# Substitutions in a minibinder against a DUF2299 domain protein

The binder covers a broad stretch of β-strands on a DUF2299 domain-containing protein from Sulfolobaceae. This surface is rich in hydrophobic side chains, with more polar loops around it and a helix to one side.

Target sequence: MDSDIVDLFKELGMKVEKGKGEGLYFHVTVSPPVGNAPAVSIIRPNANSKYYIVTMLIELDISRVTSEKIKRVLIELAKMNVEAFMNPPDKPNLIQIAKLLYSEGLTKNEVINAVTLVKNAGFLAYNLIYD

Starting binder, 91 residues: SPRRMRGFGESDDDSEEDDAWALLNIFALELKANAKKPDDVKEVLEQIRDLSKKSPAFKKILKNISESIMEFLRKNVPPETIAELFRIRDQ

In the starting model, the binder's N-terminal loop ran along the target's strands, helix 1 lay across them, and helix 2 reached the bordering loops. All structures and outcomes here were computed, not measured. Each trial made one substitution in the working design, the best so far, and was compared with it.

## Trial 1: I26F

I26F, in helix 1, caused a large predicted loss. Like the isoleucine, phenylalanine lay against the target's Ile43 and Ile53, but binder Arg4, Met5 and Arg6 all lost contacts. The ring may be too bulky here, disturbing how the binder sits. Ile26 stayed.

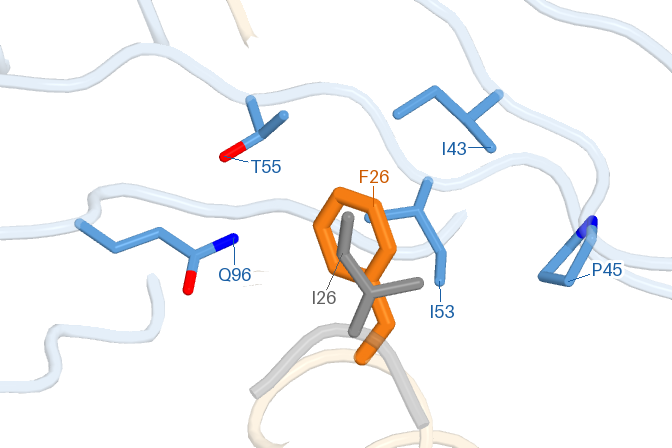
I26F near target Ile43 and Ile53, with the old side chain gray, the new one orange and target residues blue. Here and below, any dashes link polar atoms that lie close in one sampled model; the text goes by what most predictions agree on, which may be fewer bonds.

## Trial 2: E43T

With E43T, in helix 2, the modelled interface improved. Glutamate had touched the target's Asn46 and hydrogen-bonded to its Asn48; threonine kept only the Asn46 contact. Since a bond was lost, the benefit may have come from removing a negative charge beside this loop. Thr43 entered the working design.

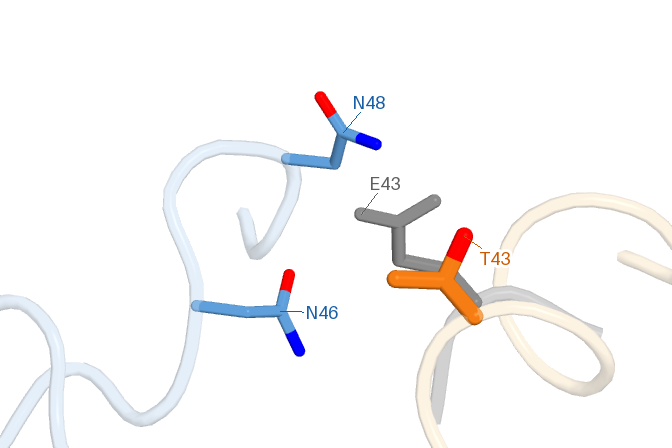
E43T beside target Asn46 and Asn48.

## Trial 3: L23N

Predicted affinity was lower with L23N, in helix 1. Leucine had rested against the target's Leu24, whereas asparagine hydrogen-bonded to the backbone of target Glu22. That bond probably did not repay the loss of a hydrophobic, helix-favoring residue. Leu23 was retained.

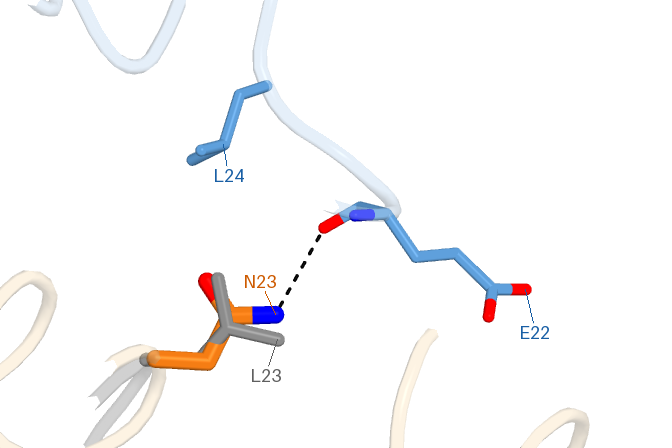
L23N with target Glu22 and Leu24.

## Trial 4: Q47H

Q47H, in helix 2, brought a predicted gain. Glutamine had hydrogen-bonded to the target's Asn46 and to its backbone at Gly23 and Pro45. Histidine kept the Gly23 bond and laid its ring against Pro45, a combination that appears to suit these loops.

Elsewhere, binder Trp21 gained contacts with target Phe85, Met86 and Leu94, which may have contributed, while binder Leu23 lost touch with target Leu24. His47 was carried forward alongside Thr43.

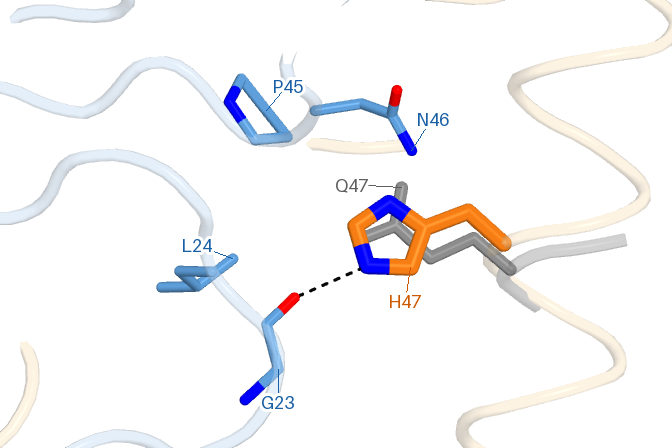
Q47H among target Gly23, Pro45 and Asn46.

## Trial 5: W21F

W21F, in helix 1, was predicted to be harmless but no better. Phenylalanine preserved tryptophan's contacts with the target's Phe85, Met86, Asn87 and Leu94, though not Gln96. A smaller aromatic ring seems sufficient for this patch. The working design kept Trp21.

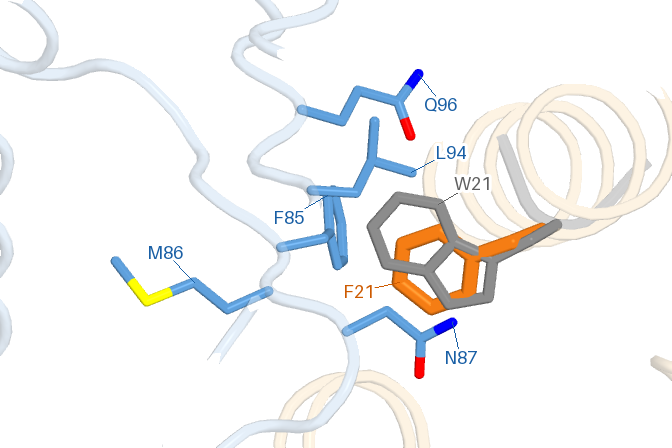
W21F against target Phe85, Met86, Asn87 and Leu94.

## Trial 6: T43Q

T43Q left predicted affinity about the same and was not adopted. Threonine by now only grazed the target's Asn46, and glutamine reached its Asn48 instead. Glutamine resembles the original glutamate without the charge, which supports the inference that charge mattered more than size here.

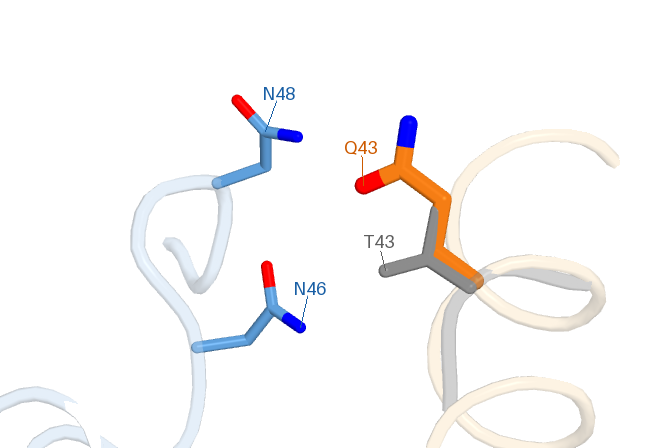
T43Q near target Asn46 and Asn48.

## Trial 7: N34A

The modelled interface deteriorated with N34A, in helix 1. Asparagine had only brushed the target's Tyr51, and alanine made no lasting contact, so the local change explains little. Binder Trp21, however, lost its hold on target Phe85, Met86 and Leu94, suggesting an effect transmitted along the helix. Asn34 stayed.

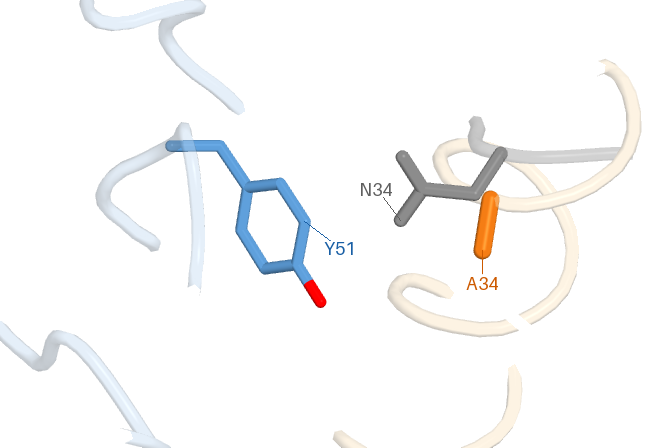
N34A next to target Tyr51.

## Trial 8: N25D

N25D, in helix 1, was predicted to be harmful. Asparagine had touched the target's Phe85 and hydrogen-bonded to its Gln96; aspartate touched both and bonded to target Asn87. Binder Trp21 again lost the same contacts. A charge beside the Phe85 ring may be costly, and aspartate cannot donate hydrogen bonds as an amide does. Asn25 was kept.

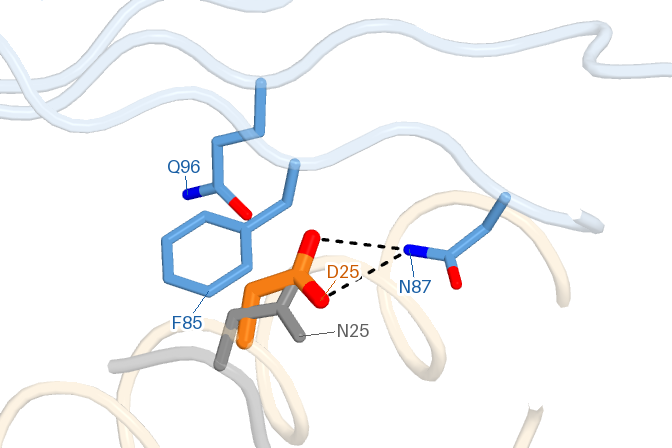
N25D with target Phe85, Asn87 and Gln96.

## Trial 9: A33G

A33G, in helix 1, produced neither a predicted gain nor a loss. Glycine gave up alanine's close fit against the target's Tyr51 but kept the hydrogen bond to it, which uses the binder's backbone. The methyl group apparently adds little. Ala33 remained.

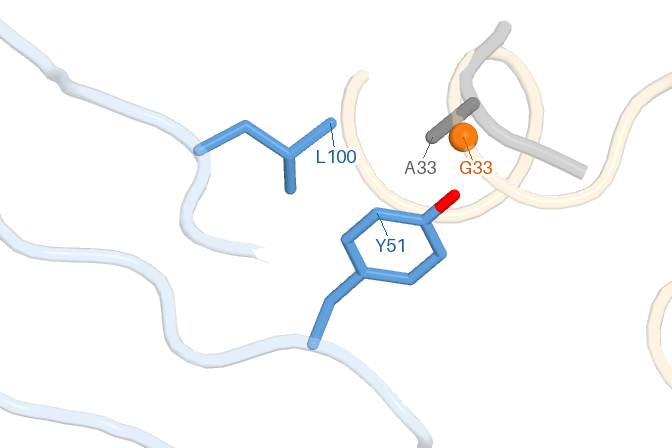
A33G near target Tyr51 and Leu100.

## Trial 10: D40Q

Predicted affinity held steady with D40Q, in helix 2. Aspartate's salt bridge to the target's Lys50 gave way to a glancing contact with its Asn48. Ion pairs at an interface's edge often contribute little because water competes for both charges, which may apply here. The substitution was set aside.

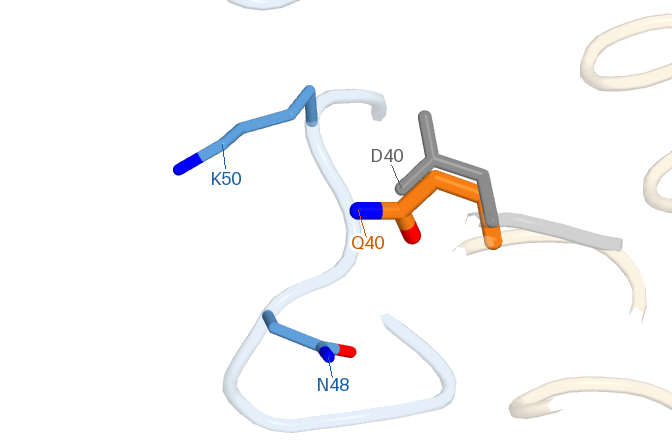
D40Q beside target Asn48 and Lys50.

## Trial 11: L29M

L29M, in helix 1, was predicted to be neutral. Methionine retained leucine's contacts with the target's Glu83, Phe85 and Leu100 and extended to its Ala98 and Lys99. The cost of ordering a more flexible side chain may have offset the wider reach. Leu29 stayed.

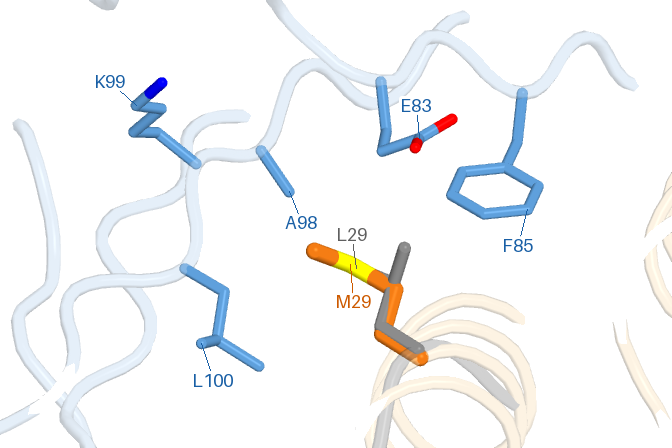
L29M among target Glu83, Phe85, Ala98, Lys99 and Leu100.

## Trial 12: E10Y

With E10Y, in the N-terminal loop, the modelled interface fared about the same. Glutamate had touched the target's Thr29 while lying near the like charge of its Glu17. Tyrosine removed that repulsion but found no stable partner, so the effects may have cancelled. Glu10 was retained.

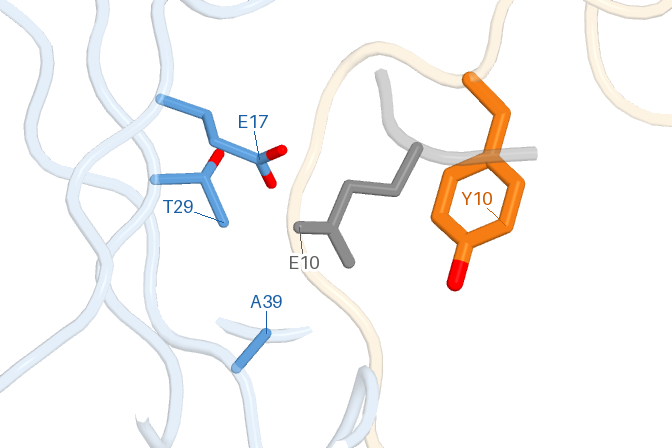
E10Y near target Glu17, Thr29 and Ala39.

## Trial 13: S68M

S68M, in helix 4, made no clear difference to predicted affinity. Serine had hydrogen-bonded to the backbone of the target's Met86; methionine instead nestled against target Phe85, Met86 and Pro89. This looks like an even exchange of polar for nonpolar contact, and Ser68 remained.

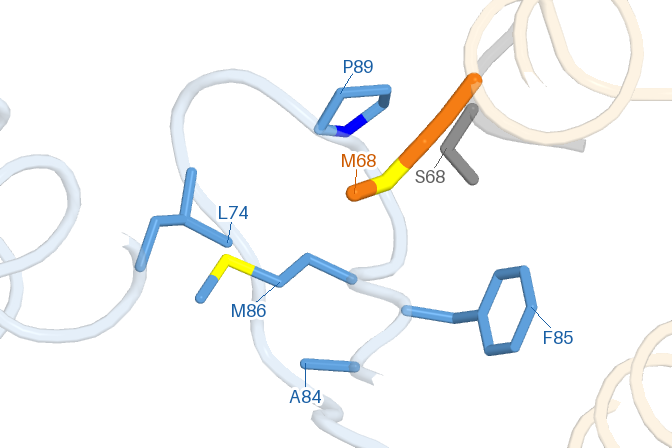
S68M with target Phe85, Met86 and Pro89.

## Trial 14: E10T

A predicted loss followed E10T. Threonine kept the contact with the target's Thr29 and removed the charge near its Glu17, neither of which explains the result. However, the binder's loop formed new backbone bonds to target Ala39 and Lys20, while binder Trp21 lost contact with target Phe85, Met86 and Leu94. That rearrangement may be responsible. Glu10 stayed.

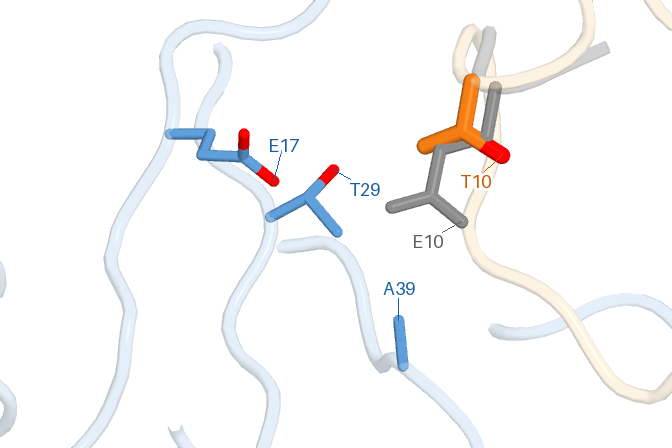
E10T beside target Glu17, Thr29 and Ala39.

## Trial 15: H47V

The modelled interface deteriorated sharply with H47V, in helix 2. Valine touched the target's Asn46 but lost histidine's hydrogen bond to the target's Gly23 backbone and its fit against Pro45. Both glutamine and histidine could donate that bond, so a short, nonpolar side chain probably leaves this site unsatisfied. His47 was kept.

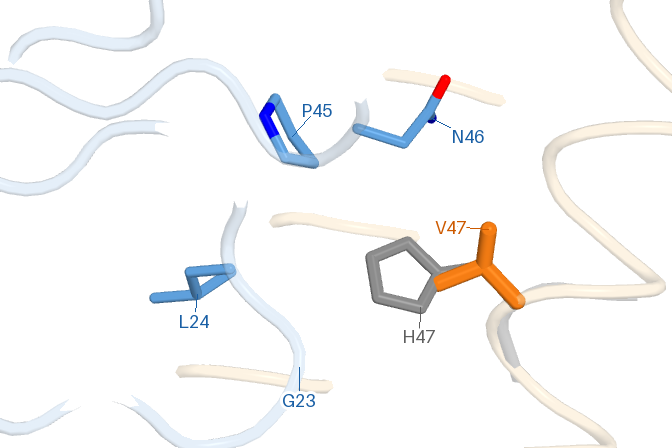
H47V among target Gly23, Pro45 and Asn46.

## Trial 16: E10D

E10D was predicted to be harmless, without offering a gain. The shorter aspartate lost both the contact with the target's Thr29 and the close approach to its Glu17. As with tyrosine, direct contact from this loop position seemed dispensable. The working design was unchanged.

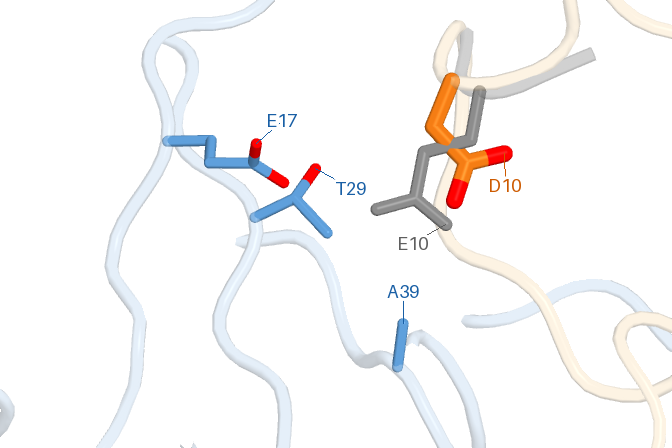
E10D with target Glu17, Thr29 and Ala39.

## The final design: E43T+Q47H

The best design overall carried E43T+Q47H. Its predicted affinity was far higher than that of the starting binder, and its interface was modelled with confidence.

Final sequence: SPRRMRGFGESDDDSEEDDAWALLNIFALELKANAKKPDDVKTVLEHIRDLSKKSPAFKKILKNISESIMEFLRKNVPPETIAELFRIRDQ

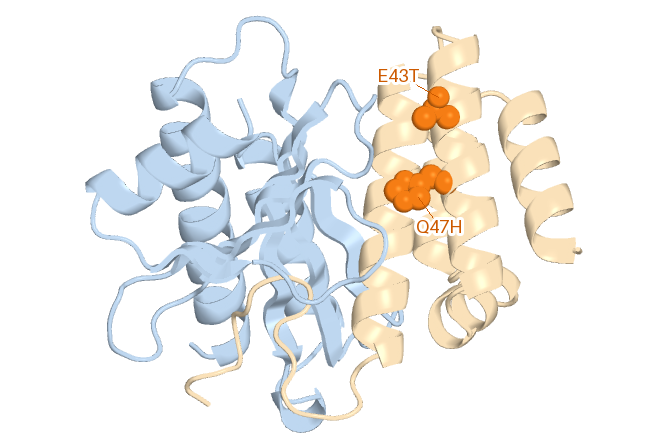
The final complex, with the target pale blue, the binder pale orange and the side chains of binder Thr43 and His47 as orange spheres.

## What this target wants from a binder

The predictions favor a helix that covers the target's hydrophobic strands with well-sized side chains. That means an aromatic ring at binder position 21, a neutral amide rather than aspartate at 25, isoleucine rather than phenylalanine at 26, and leucine or methionine at 29. Leucine also fared better than asparagine at 23. The fit of binder Trp21 against target Phe85, Met86 and Leu94 deserves attention even when a substitution lies elsewhere, since it appeared with a predicted gain and vanished in several predicted losses.

At the target's loops, the models favor an uncharged residue at binder position 43, either threonine or glutamine. At 47 they favor a hydrogen-bond donor that reaches the backbone of target Gly23, with histidine the best of those tried.

The N-terminal loop supplied further modelled anchors, though no trial tested them. Binder Arg4 and Arg6 paired with the target's backbone at Glu59 and Leu57, while binder Met5 and Phe8 covered hydrophobic patches.

The predictions argue most strongly against a bulky ring at binder position 26 and valine at 47. They also disfavor negative charge at 25 or 43, alanine at 34 and threonine at 10. Simply touching more of the target, as methionine did at 29 and 68, brought no predicted gain.